The starting design is an 80-residue minibinder that lays two helices against a DUF559 domain-containing protein from Alphaproteobacteria. All the structures here, and every rise or fall in binding, are computed predictions that no measurement has checked.

Target sequence: MSLRDKLTDAERILWSRLKGRQLGGWQFRTQHPISPYIVDFAVVKLKLAIELDGATHSTAEERANDERRRTSLEGHGWSVLRFWNAEVYNNLEGVLASIEARLPPRA

Starting binder: QQEQEVEEEDLEDSIEEVKMYLLQEMQKRQKLREQLEAAGGANAEEIEAAIREVEEYIRMTLDKFLEYMEERERLQQAQQ

The predicted pose of the binder on its target:
Amino acid sequence: MSLRDKLTDAERILWSRLKGRQLGGWQFRTQHPISPYIVDFAVVKLKLAIELDGATHSTAEERANDERRRTSLEGHGWSVLRFWNAEVYNNLEGVLASIEARLPPRA
Amino acid sequence: QQEQEVEEEDLEDSIEEVKMYLLQEMQKRQKLREQLEAAGGANAEEIEAAIREVEEYIRMTLDKFLEYMEERERLQQAQQ
């Protein structure tokens, strides 16, 4: 559709394990809007967002932006899990286990 | 049948949430346009930048809304 719909390498790797209800039977969505942000992955029913990050945020401005994003998403009732891209590359099973721990069993 | 009902519910939840955000951002855009008109040039660059950010968000959100609407159409046709 648009160029925005292309996933990064880390996002493609993680999506390959989330799509098709592969993890716990839950439907994951990519690039889901939660105003004013777009999150990388979402389980809308659970209000669980998953974010992949490629950079350390070390400046005060970057940390303030991160805090505003987190506060906004939580203000909409969303829980947010963040992982580094390197974790996806180097410890995908650990990333999946962390996500799965937030997923209740489907009945 | 249970999985079909959950899949349809998840999609409808997604459509409704995205629709709500889209409408909220359209209202924000309108308020910013009114601020730009009232400013008479003061802070115009900042207000114009804010409008561009909201318009990009609206575009991306509309694209996703339409994607979900198309998915719903496919599910409804598969039931016939």
């Amino acid at each position: 559709m648009s160029l925005r719909d292309k996933l990064t390498d880390a996002e493609r790797i993680l999506w390959s394990r989330l799509k098709g209800r592969q993890l716990g039977g839950w439907q994951f969505r990519t690039q889901h809007p939660i105003s004013p942000y777009i999150v990388d992955f979402a389980v809308v029913k659970l209000k669980l967002a998953i974010e992949l990050d490629g950079a350390t945020h070390s400046t005060a401005e970057e940390r303030a932006n991160d805090e505003r994003r987190r506060t906004s998403l939580e203000g909409h009732g969303w829980s947010v899990l963040r992982f580094w891209n390197a974790e996806v590359y180097n410890n995908l099973e650990g990333v999946l286990a962390s996500i799965e721990a937030r997923l209740p069993p489907r009945a | 049948q249970q999985e079909q009902e959950v899949e349809e519910e998840d999609l409808e939840d997604s459509i409704e949430e995205v629709k709500m955000y889209l409408l909220q951002e359209m209202q924000k855009r309108q308020k910013l346009r009114e601020q730009l008109e009232a400013a008479g040039g003061a802070n115009a660059e900042e207000i114009e930048a804010a409008i561009r950010e909201v318009e990009e968000y609206i575009r991306m959100t509309l694209d996703k809304f339409l994607e979900y609407m198309e998915e719903r159409e496919r599910l409804q046709q598969a039931q016939q």

The binder sits over the target stretch from R29 to I38. On helix 1, V18 rests on target P33, Y21 covers target P33, I34, S35 and H76, and E25 hydrogen-bonds to target S35. On helix 2, Y57, M60, T61, K64 and Y68 line the same stretch. Salt bridges join binder E9 to target K45 and binder E71 to target R29. Each mutant is made from the working design, meaning the best binder so far.

If R59L is applied to helix 2, predicted binding stays flat. Binder R59 sits near target R4, another positive charge, while leucine makes no lasting contact. Removing a likely repulsion brings no clear benefit, and the mutation is not kept.

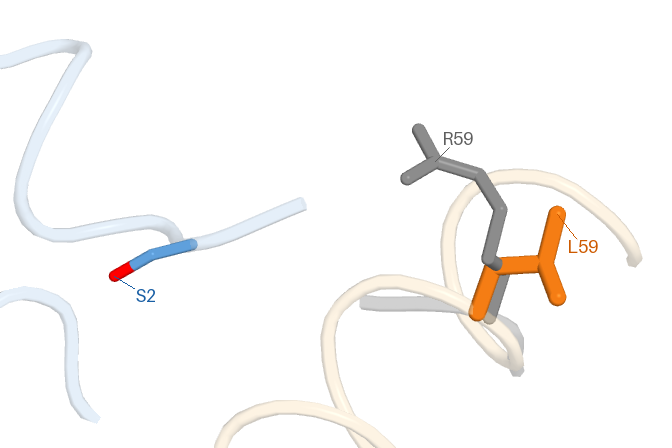
R59L near target S2, with the old side chain in gray, the new one in orange and the target in blue. In every panel, a dashed line is a polar contact in that particular model; the text follows the consensus of the predictions, so the two can differ.

After E71D, the binder is expected to hold the target about as tightly as the working design does. The shorter aspartate on helix 2 gives up the salt bridge and only grazes target R29, which suggests that this bridge contributes little. E71 stays.

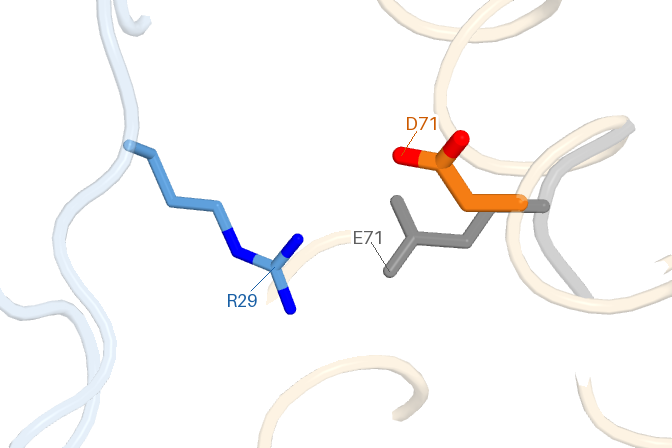
E71D beside target R29.

It would seem that V6I leaves predicted affinity where it was. Early in helix 1, either side chain merely brushes target R106, so the extra carbon probably has little to pack against. V6 stays.

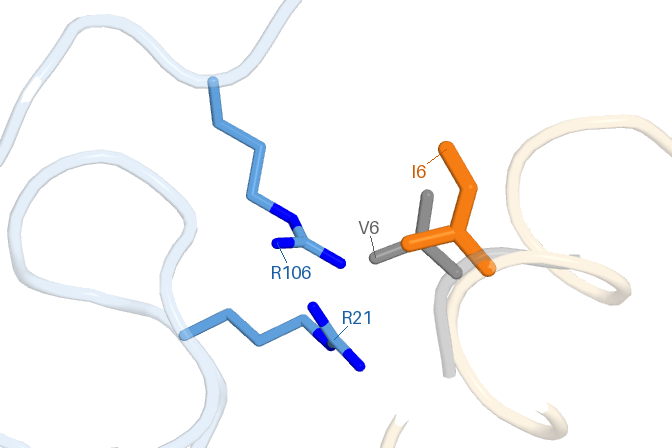
V6I with target R21 and R106.

Summary for Y21L: a large predicted setback. The binder's tyrosine spreads across target P33, I34, S35 and H76, and with leucine the binder can no longer be placed reliably. A broad aromatic ring plausibly covers this surface in a way that a smaller, branched side chain cannot. Y21 is retained.

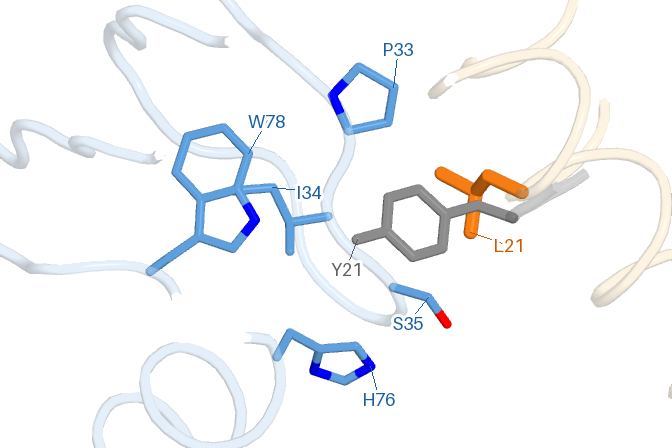
Y21L among target P33, I34, S35, H76 and W78.

Introduce S14W and what you get is a decline in computed binding. The serine on helix 1 lightly touches target R29, H32 and V44, whereas the mutant has no dependable docked position. Tryptophan may be too bulky for the gap, and S14 stays.

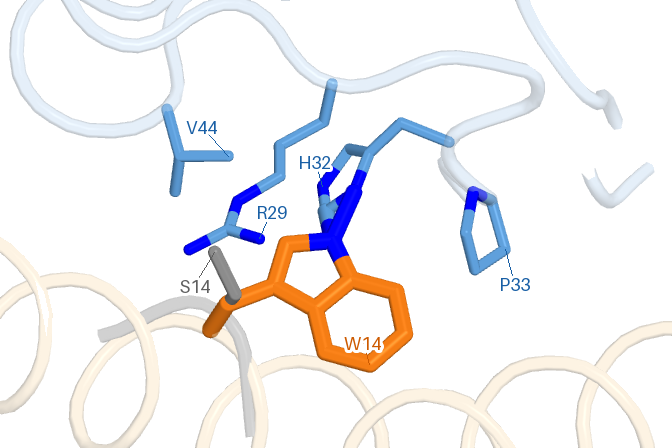
S14W with target R29, H32, P33 and V44.

If E9D, L11F and R59S are applied together, predicted binding goes down. On helix 1, D9 preserves the salt bridge to target K45, and F11 leans on target R29, which leucine only skimmed. Binder S59 has no stable partner. Other helix 1 residues gain contacts, but binder Y57 loses its packing against target I38, and binder K64 against target Q31. The blame cannot be assigned to one mutation, and all three are dropped.

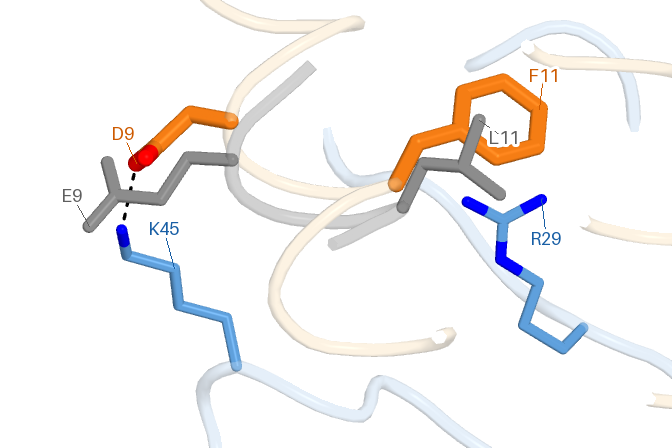
E9D and L11F with target R29 and K45.

After K64F, the modelled binder holds on far more loosely than the working design does. The lysine on helix 2 hydrogen-bonds to the backbone of target T30 and lies along target Q31 and P33. With phenylalanine, the placement of the binder becomes uncertain. The site seems to suit a flexible chain with a hydrogen-bond donor at its tip, and the ring offers neither. K64 stays.

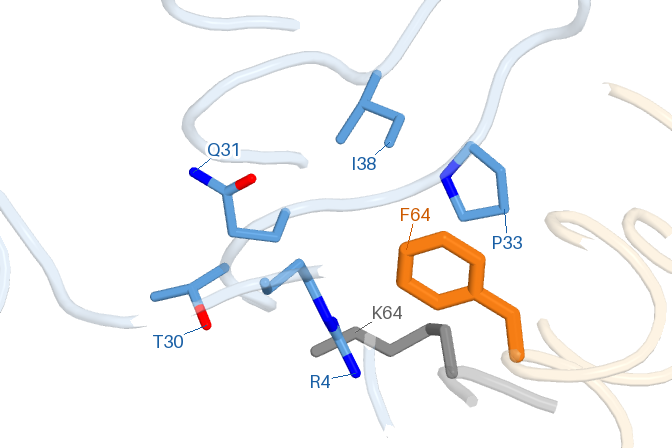
K64F with target R4, T30, Q31, P33 and I38.

It would seem that L11V leaves predicted affinity much higher. Leucine and valine both just brush target R29, so direct contacts do not explain the gain. Further along helix 1, E17 now packs against target V44, Y21 hydrogen-bonds to target W78, and E25 settles against target S35. Binder E17 loses its bond to target H32, and binder K64 its packing against target Q31. The smaller side chain may let the helix seat differently. This mutant becomes the working design.

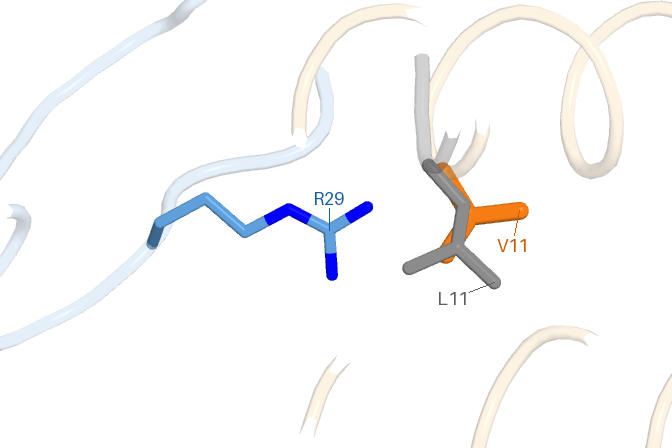
L11V beside target R29.

Summary for Y68L: a large setback in the prediction. This helix 2 tyrosine lies against target R29 and H32 and hydrogen-bonds to the histidine, while the mutant yields no trustworthy arrangement. Leucine removes the ring and the hydroxyl together, so either or both may matter. Y68 is retained.

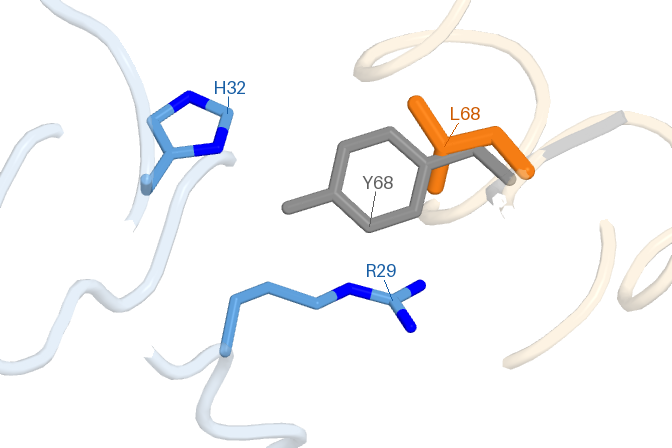
Y68L laid onto the earlier design's pose, with target R29 and H32.

Introduce V11I, S14V and E17K on helix 1 and what you get is a steep decline in predicted binding. Binder I11 still hardly reaches target R29. V14 trades the hydrogen bond that the binder's serine now makes to target R29 for packing against that arginine and target V44. K17 loses the glutamate's contacts with target V44 and W78. Salt bridges from binder E9 to target K45 and from binder D10 to target R21 also vanish. A lysine may be unwelcome near target K45 and K47, but its effect is not isolated. The set is discarded.

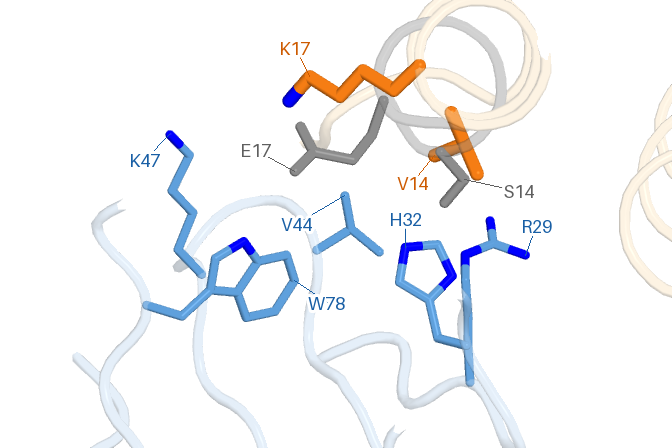
S14V and E17K with target R29, H32, V44, K47 and W78.

If Q24E, Y57F and M60D are applied, computed binding goes up. On helix 1, E24 turns a faint touch on target H76 into a hydrogen bond. On helix 2, F57 gives up tyrosine's bonds to the target backbone but extends its packing to run from target P33 through I38. Binder D60 keeps methionine's contact with target L3 and loses target I38. Meanwhile, binder E17 exchanges its bond to target W78 for a salt bridge with target K47. Broader ring packing or the new polar contacts could be responsible, and all three mutations enter the working design.

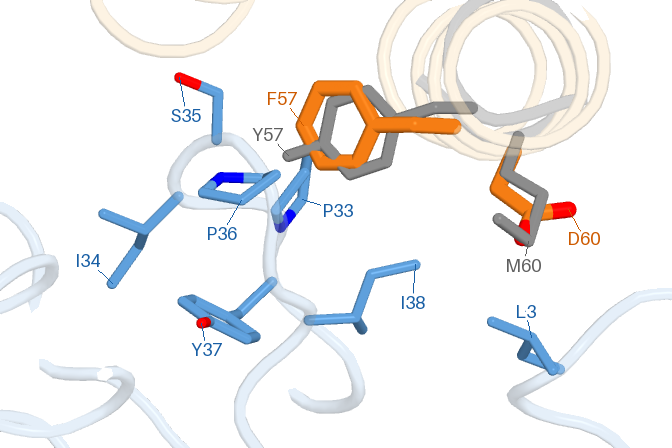
Y57F and M60D with target L3 and P33 through I38.

After E17S, the binder is predicted to hold on more tightly than the working design does. Serine gives up packing against target V44 and the salt bridge to target K47, and hydrogen-bonds to target H32 instead. Binder D63 also gains a salt bridge with target R4. A short polar side chain may fit more comfortably beside the target strand. E17S is carried forward.

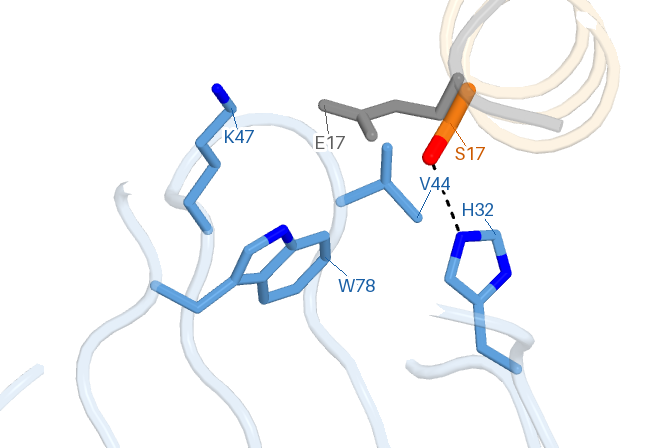
E17S with target H32, V44, K47 and W78.

It would seem that V18A, K28R and E37K, all on helix 1, leave modelled affinity where it was. Valine rests on target P33, while alanine only skims target H32 and P33. Binder positions 28 and 37 make no persistent contact before or after. The hydrogen bond to target S35 passes from binder E25 to E24, and binder D60 shifts from target R4 to L3. These exchanges may balance out, and none of the mutations is kept.

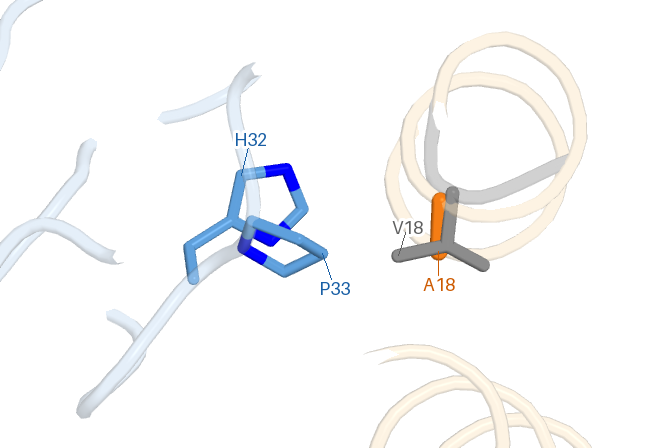
V18A with target H32 and P33.

Summary for E25K: a large predicted setback. The helix 1 glutamate hydrogen-bonds to target S35 and packs against target S35 and P36. Lysine retains only the proline contact, and binder D60 loses its packing against target R4. Lysine cannot accept a hydrogen bond from serine, but the previous mutant tolerates losing that bond when binder E24 takes it over. The damage may therefore come from leaving the serine unpartnered, from the reversed charge, or from both. E25 stays.

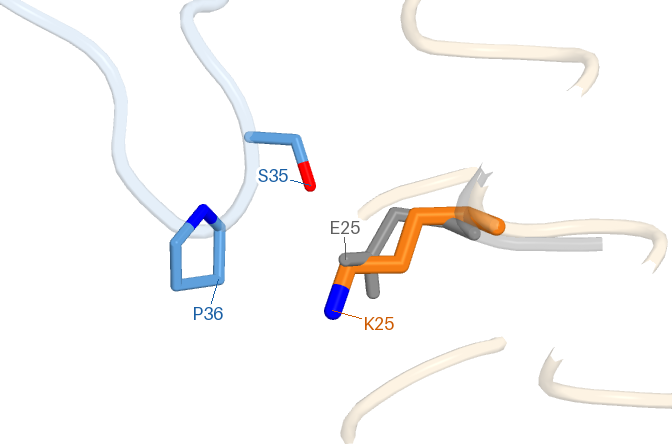
E25K beside target S35 and P36.

Introduce V18A alone and what you get is no real shift in predicted binding. Packing against target P33 again dwindles to a light touch on target H32 and P33, so valine's extra bulk appears dispensable. The working design keeps V18.

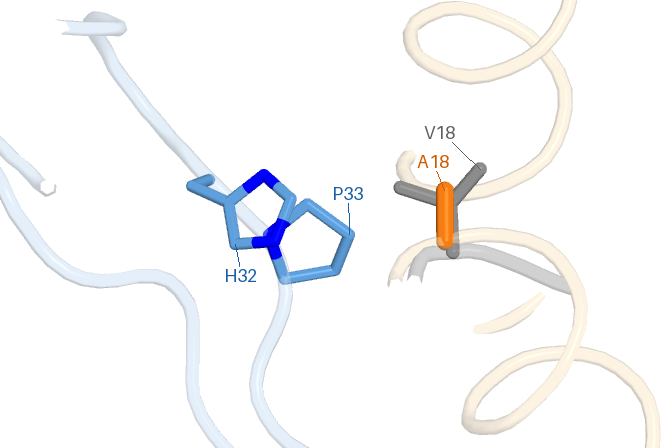
V18A beside target H32 and P33.

If E7Q is applied, binding is expected to stay flat. Both side chains, early in helix 1, only graze target R21. Binder D60 and D63 lose their salt bridges to target R4 at no evident cost, which suggests that those bridges are secondary. The mutation is not kept.

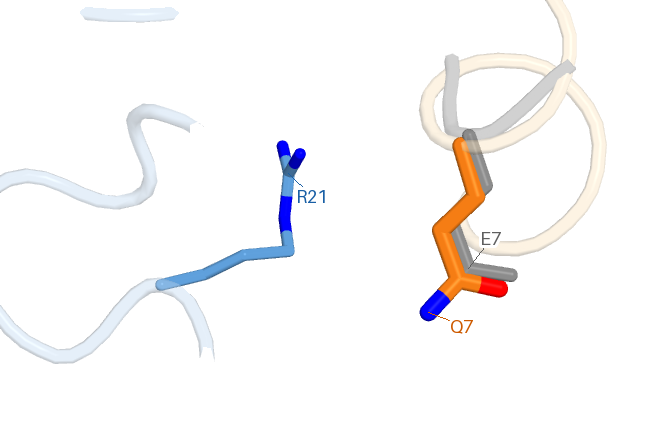
E7Q beside target R21.

The best design overall carries L11V, E17S, Q24E, Y57F and M60D. It is predicted to bind far better than the starting design, and its interface is modelled with confidence.

Final binder: QQEQEVEEEDVEDSIESVKMYLLEEMQKRQKLREQLEAAGGANAEEIEAAIREVEEFIRDTLDKFLEYMEERERLQQAQQ

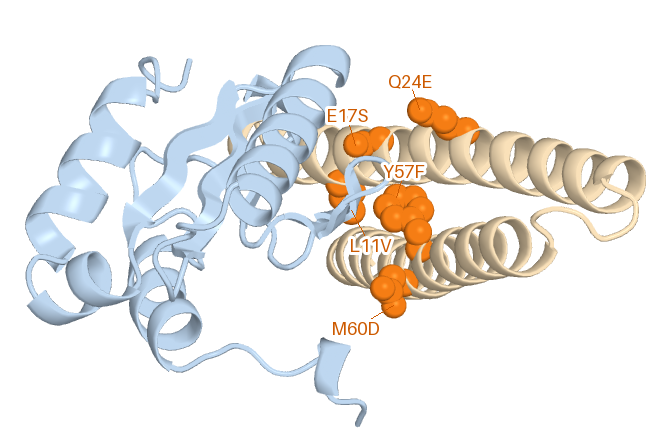
The final complex, with the target in pale blue, the binder in pale orange and the side chains that differ from the start as orange spheres.

The predictions favor a binder that covers target R29 to I38 with aromatic rings and well-placed polar groups. The clearest needs on the binder are tyrosine over leucine at 21 and 68, lysine over phenylalanine at 64 beside the target T30 backbone, and glutamate over lysine at 25 beside target S35. Smaller side chains help at two helix 1 positions, with valine preferred at 11 and serine at 17. Binder E24, F57 and D60 are favored as a group, with their separate shares unknown.

The changes tried at binder positions 6, 7, 18, 59 and 71 are tolerated, and salt bridges at the edge of the site are a poor guide to predicted affinity. The predictions argue against crowding binder position 14 with a bulky ring, shrinking the tyrosines at 21 and 68, removing the polar tip at 64, and placing a positive charge at 25 or, less certainly, at 17.